Client: The target is an ArsR family transcriptional regulator from Limisphaerales.

Target sequence: MHLEPHLLSCLDRLHPHLAREEVLTLEVNAWLSRPVTLTEVRRLLHRFEQQGWVVGVRAQAGHTLWKITSAGRAVLAEWELGL

Starting nanobody: QVQLQESGGGLVQAGGSLRLSCAASGRTDSILSMGWYRQAPGKERELVATISFLERTRYADSVRGRFTIARDNAKNTVYLQMNSLNPEDTAVYYCNARVFNENTLKPDKYWGQGTQVTVSS

In silico complex, binder last:
């Protein structure tokens, strides 16, 4: 399964915009042969946040908006190109 | 968990062409990139070309314009079309795959056995 590279690449393409978890789930599912759930995406976003690759910003309505950090962009480049 | 099999090497005269193939098997759904490195006698192994899961390519300066890397996703196979070969291209060519490890979040590297390309003058 390619969820991890595809999720991080979705955030990279959206940079510098923040995105909702539901939007990220829809975007990543456009690339996957087996769809993933919102719960799976949320779980991975928190895992990426623990690494410092993404940041979550809590909106007043209680949902979380996500963006990639410069560290996350560097990691994606390393995964893809070996830098 | 990923096995790589190269083919297509051989002896060719200067100015000729060869097409290398590398077929991947195993956990191919986690491949981040595939590519080719080469090593001539007495030299370090050097990058030739790579293609990523986003279909972005990179080439060594010495092969740009002469070599083309392409991927057939249905077959999990990459090809290196080598045109305008010269004797300095003589080397063992190794297929490489960078495979995502969901436990470490870092790529694992896999190598093929190598295929000899010899360019005679």
């Amino acid at each position: 399964m390619h969820l991890e590279p595809h999720l991080l690449s979705c955030l990279d393409r959206l940079h510098p915009h923040l995105a909702r978890e539901e939007v990220l789930t829809l975007e990543v599912n456009a690339w996957l042969s087996r769809p993933v759930t919102l719960t799976e995406v949320r779980r991975l976003l928190h895992r990426f946040e623990q690494q410092g690759w993404v940041v979550g910003v809590r909106a007043q309505a209680g949902h979380t908006l996500w963006k990639i950090t410069s560290a996350g962009r560097a990691v994606l480049a390393e995964w893809e190109l070996g830098l | 968990q990923v096995q790589l099999q190269e083919s297509g090497g051989g002896l060719v005269q200067a100015g000729g062409s060869l097409r290398l193939s590398c077929a991947a098997s195993g956990r191919t759904d986690s491949i981040l990139s595939m590519g080719w490195y080469r090593q001539a006698p007495g030299k370090e192994r050097e990058l030739v070309a790579t293609i990523s899961f986003l279909e972005r390519t990179r080439y060594a300066d010495s092969v740009r314009g002469r070599f083309t890397i392409a991927r057939d996703n249905a077959k999990n196979t990459v090809y290196l079309q080598m045109n305008s070969l010269n004797p300095e291209d003589t080397a063992v060519y190794y297929c490489n795959a960078r495979v995502f490890n969901e436990n470490t979040l870092k790529p694992d590297k896999y190598w093929g056995q190598g295929t000899q390309v010899t360019v005679s003058s």

Consultant: All structures and changes in binding discussed here are computed, not measured.

Client: Numbering sequentially along each chain, would you expect R98N+F100L in CDR3 to help this binder engage the target?

Consultant: Yes, it should help. Position 98 trades a salt bridge with target E78 for a hydrogen bond to the backbone of target G82, which a short amide suits. L100 keeps the phenylalanine's contact with target E4 and W79 but leaves P5. Either edit could be responsible, and both enter the baseline.

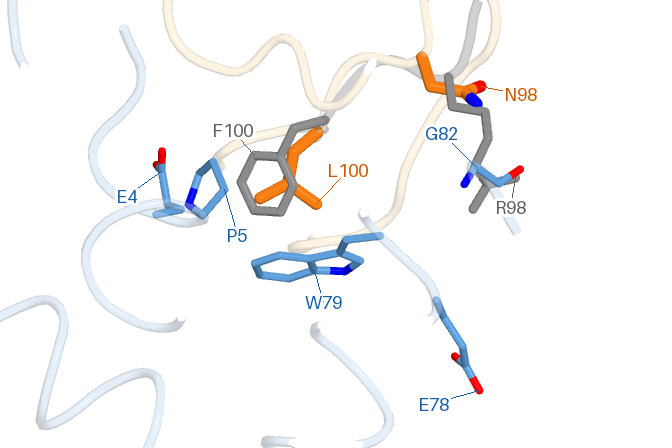
R98N+F100L near target E4, P5, E78, W79 and G82, with old side chains gray, new ones orange and target residues blue. Only one of the repeated predictions is pictured each time, with dashes for its possible hydrogen bonds; the text counts only contacts that most of the models share.

Client: Is L54Y+L105I bad news for binding?

Consultant: Yes, it is predicted to be bad news. In CDR2, Y54 reaches target H6, S9 and W31, where leucine made little contact. But the pose shifts, and CDR3 position 105 leaves target R47, F48 and W53 for E4 and W79. The rearrangement may cost more than the tyrosine adds, so the baseline stands.

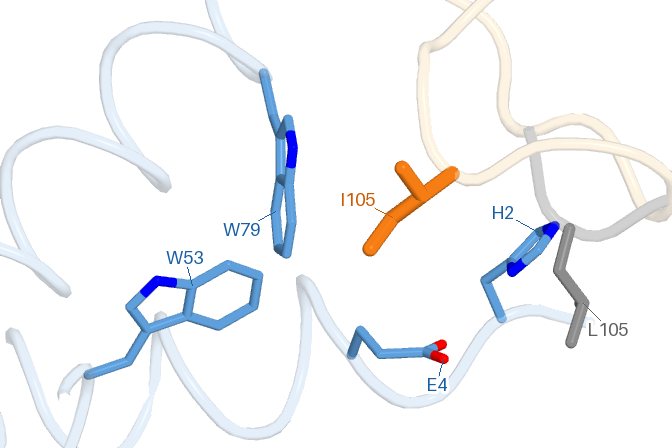
L105I near target E4, W53 and W79, with the old binder laid onto the new pose.

Client: In which direction does L32I+L105V push binding?

Consultant: Sharply downward, in the prediction, and no reliable pose emerges. In the baseline, L32 of CDR1 rests on target P5 and W79, and L105 on R47, F48 and W53. Valine may be too short for the latter patch, but this pair cannot separate the edits.

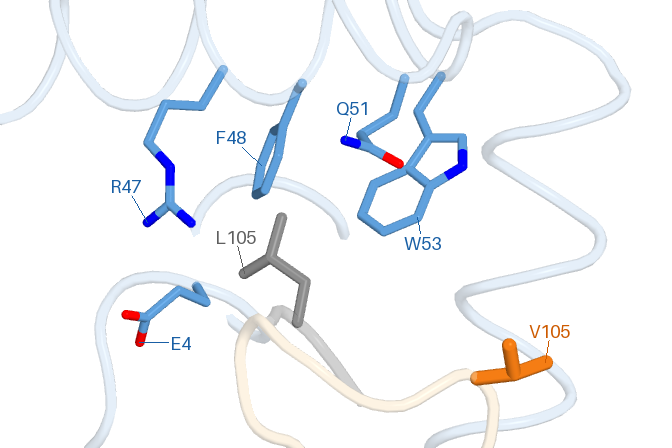
L105V near target R47, F48 and W53, with the variant laid onto the earlier pose.

Client: Should N98A+N103G help engagement?

Consultant: No, it should hinder it. Alanine cannot make the side-chain hydrogen bond to target G82, and G103 loses the backbone bond to target R47. Both CDR3 edits plausibly loosen the loop's hold.

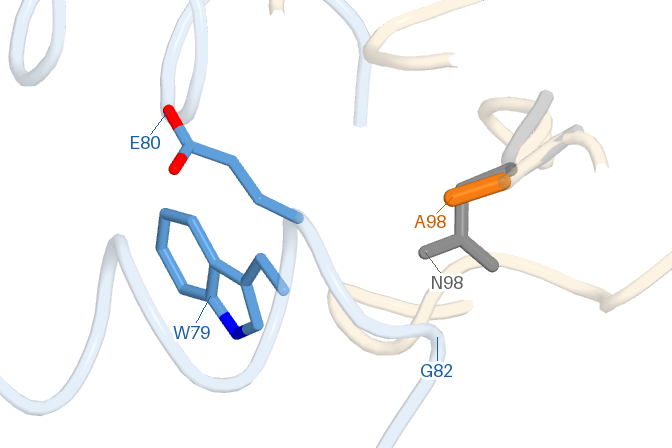
N98A near target W79, E80 and G82, with the old binder laid onto the new pose.

Client: Is R56Y+L100R bad news?

Consultant: Yes, very bad news by prediction, with no dependable pose. Tyrosine removes the charge that paired R56 of CDR2 with target E80, while arginine brings a charge where L100 lay against target W79. Either could be the cause.

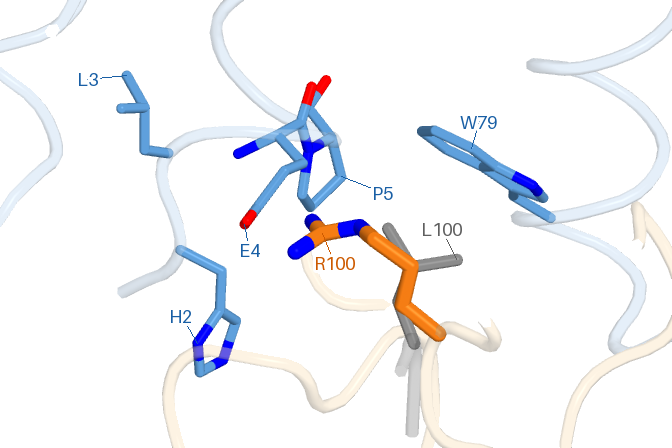
L100R near target E4, P5 and W79, with the variant laid onto the earlier pose.

Client: Which way does L105Y+P107F move binding?

Consultant: Steeply downward, as modelled, and the binder finds no convincing placement. L105 fitted against target R47, F48 and W53, while P107 had no consistent contact. The aromatic rings may crowd the interface or reshape CDR3.

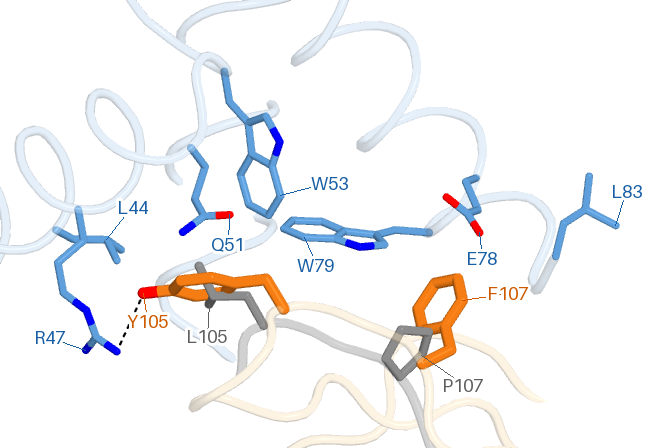
L105Y+P107F near target R47, Q51, W53 and W79.

Client: Would you expect S30G to help?

Consultant: No, predicted engagement is essentially unaffected. S30 in CDR1 forms hydrogen bonds with target H2 and E4, whereas glycine only grazes H2. Those bonds apparently contribute little, and the baseline keeps serine.

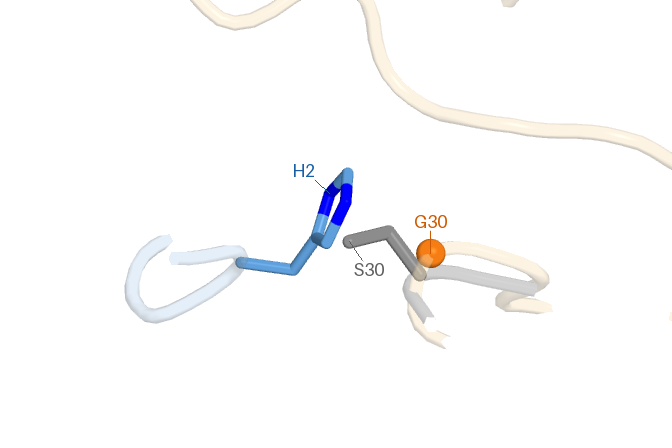
S30G near target H2, with the old binder laid onto the new pose.

Client: Is L32I on its own bad news?

Consultant: No, it is expected to be good news. The side chain moves from target P5 and W79 to W79 and E80 as the pose shifts. Binder S33 gains a hydrogen bond to the E80 backbone, while S52 loses its bond to that residue. Isoleucine branches closer to the backbone and may seat CDR1 better. It joins the baseline, and suspicion for the earlier L32I+L105V result falls on the valine.

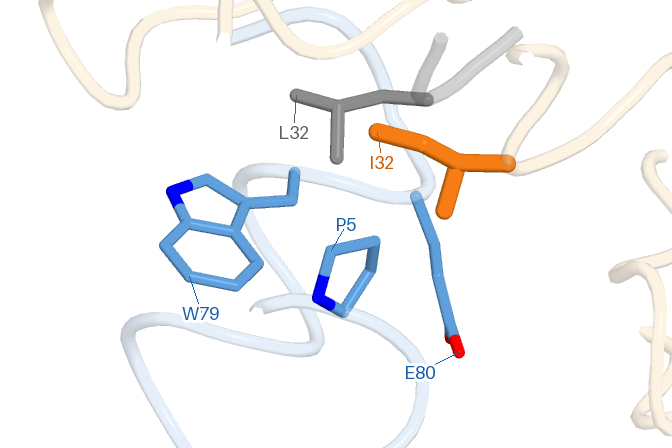
L32I near target P5, W79 and E80.

Client: Where does S30G+F53L push binding?

Consultant: Upward, by prediction. Position 30 only brushes target H2 before and after. In CDR2, L53 keeps target P5 and H6 but releases S9, and neighbouring L54 gains target C10. Since S30G was neutral earlier, the smaller residue at 53 is the likelier contributor, though it is not isolated. Both edits carry forward.

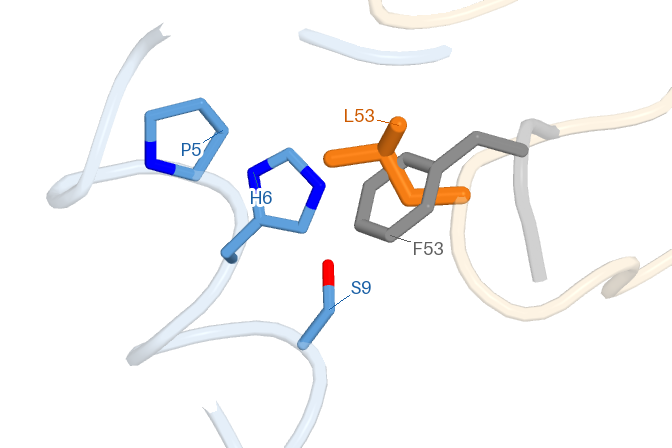
F53L near target P5, H6 and S9.

Client: Should going back with I32L help?

Consultant: No, it should hinder engagement. In this baseline I32 touches target P5 and W79, while leucine touches W79 and E80. That reverses the earlier contact pattern, yet isoleucine wins again, so these contacts don't explain the preference.

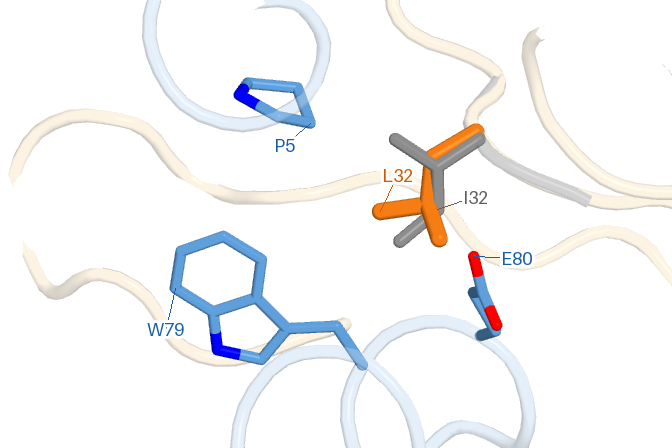
I32L near target P5, W79 and E80.

Client: Is N98Y bad news for binding?

Consultant: Yes, the predicted loss is large. N98 now bonds to the backbone of target E80. Tyrosine lies against target L81 and G82 without that bond, and binder K109 loses its own bond to the L81 backbone. Extra bulk seems a poor substitute for a well-placed amide.

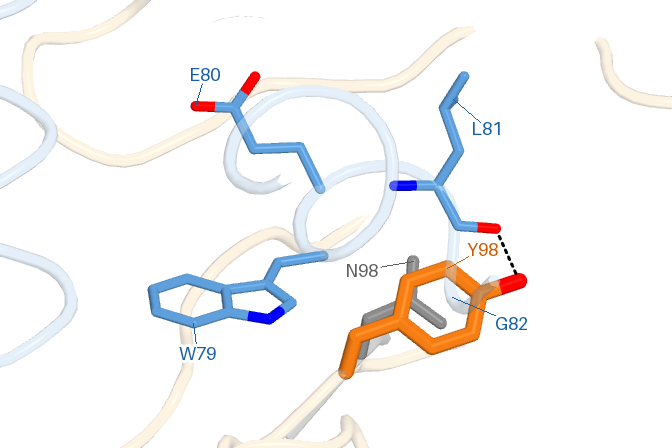
N98Y near target W79, E80, L81 and G82.

Client: In which direction does L53F+N98G take binding?

Consultant: Far downward, as computed. F53 adds contact with target L76 and E80, but G98 loses the bond to the E80 backbone, as does binder S33. L54 also leaves target C10 and R13. Losing the amide probably matters, though the blame may be shared.

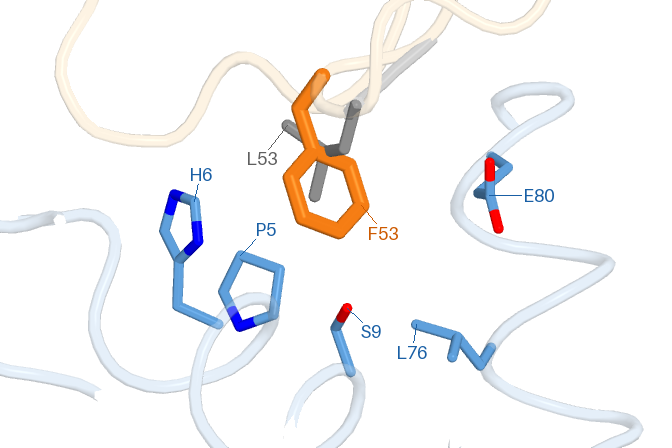
L53F near target P5, H6, L76 and E80, with the old binder laid onto the new pose.

Client: Would you expect P107S to help?

Consultant: No, modelled engagement stays about level. Proline now sits against target W79, G82 and L83. Serine keeps only W79 but adds a hydrogen bond to its backbone, apparently an even trade. The baseline retains proline.

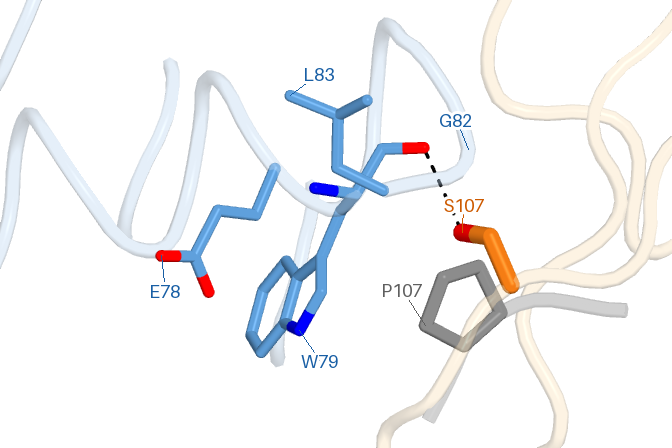
P107S near target W79, G82 and L83.

Client: Is N98A by itself bad news?

Consultant: Yes, it is predicted to be very bad news. Alanine still touches target G82 but cannot bond to the E80 backbone. The pose shifts, S33 loses its backbone partner at E80, and L54 slips off target S9 and C10. This single edit suggests that the asparagine helps position the whole binder.

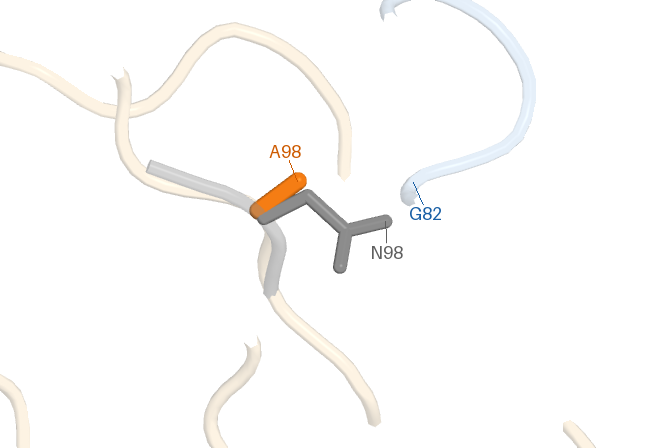
N98A near target G82, with the old binder laid onto the new pose.

Client: Which way does S52N+N98G push binding?

Consultant: Strongly downward in the prediction, with no trustworthy pose. S52 in CDR2 lay against target E80, and N98 bonded to that residue's backbone. The result fits the other losses of N98, although S52N may contribute.

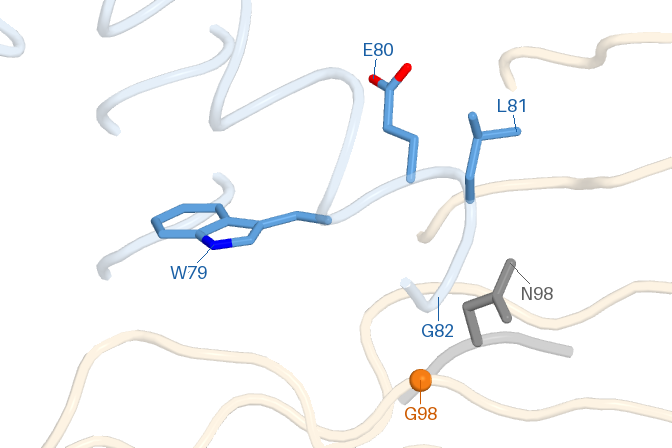
N98G near target W79, E80, L81 and G82.

Client: Should I32L+S52N help engagement?

Consultant: No, it should hinder it. N52 adds a hydrogen bond to target E80, but position 32 exchanges target P5 for E80, binder R58 stops resting on E80, and L105 leaves target W79. I32L was already unfavourable alone, so the new bond evidently fails to rescue it.

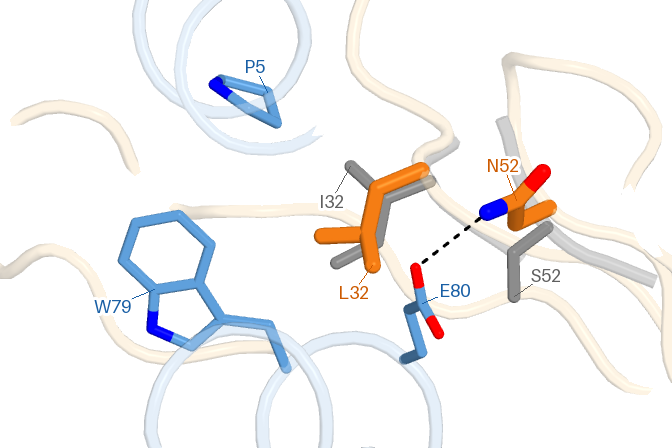
I32L+S52N near target P5, W79 and E80.

Client: Which design comes out best overall?

Consultant: The baseline carrying S30G+L32I+F53L+R98N+F100L. Its predicted binding is far better than the starting nanobody's, and its interface is modelled with confidence.

Final sequence: QVQLQESGGGLVQAGGSLRLSCAASGRTDGIISMGWYRQAPGKERELVATISLLERTRYADSVRGRFTIARDNAKNTVYLQMNSLNPEDTAVYYCNANVLNENTLKPDKYWGQGTQVTVSS

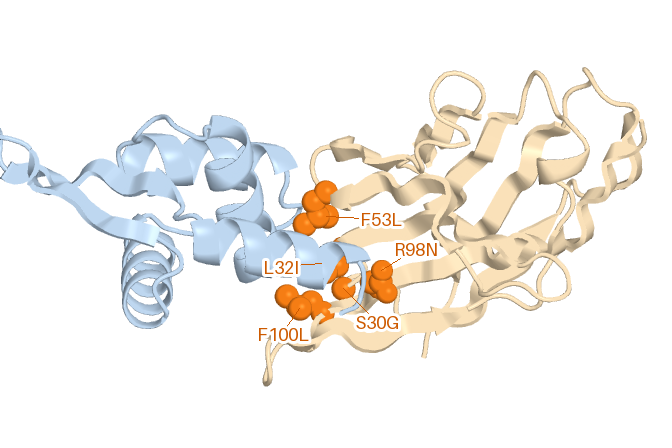
The whole final complex, with the target pale blue, the binder pale orange and side chains that differ from the start as orange spheres.

Client: What does this target want from a binder?

Consultant: The predictions favor hydrogen bonds to the target's backbone around W79 to G82, flanked by medium-sized hydrophobic side chains. The clearest preference is asparagine at binder position 98, which bonds to the E80 backbone along with S33. Alanine or tyrosine there is enough for a large predicted loss, and variants with glycine fare very poorly too.

Against target P5 and W79, the predictions favor isoleucine over leucine at 32, and the best design has leucine at 100. Leucines at 53 and 54 cover the target helix from P5 to R13, L105 lies against target W53 and W79, and R56 and R58 supply positive charge to target E80. Support for these leucines and arginines comes only from paired edits or modelled contacts.

Binder positions 30 and 107 tolerate glycine and serine, respectively. Avoid replacing N98, and be wary of changing L105, putting a charge at 100 or adding aromatic bulk, since extra contacts often come with weaker predicted binding.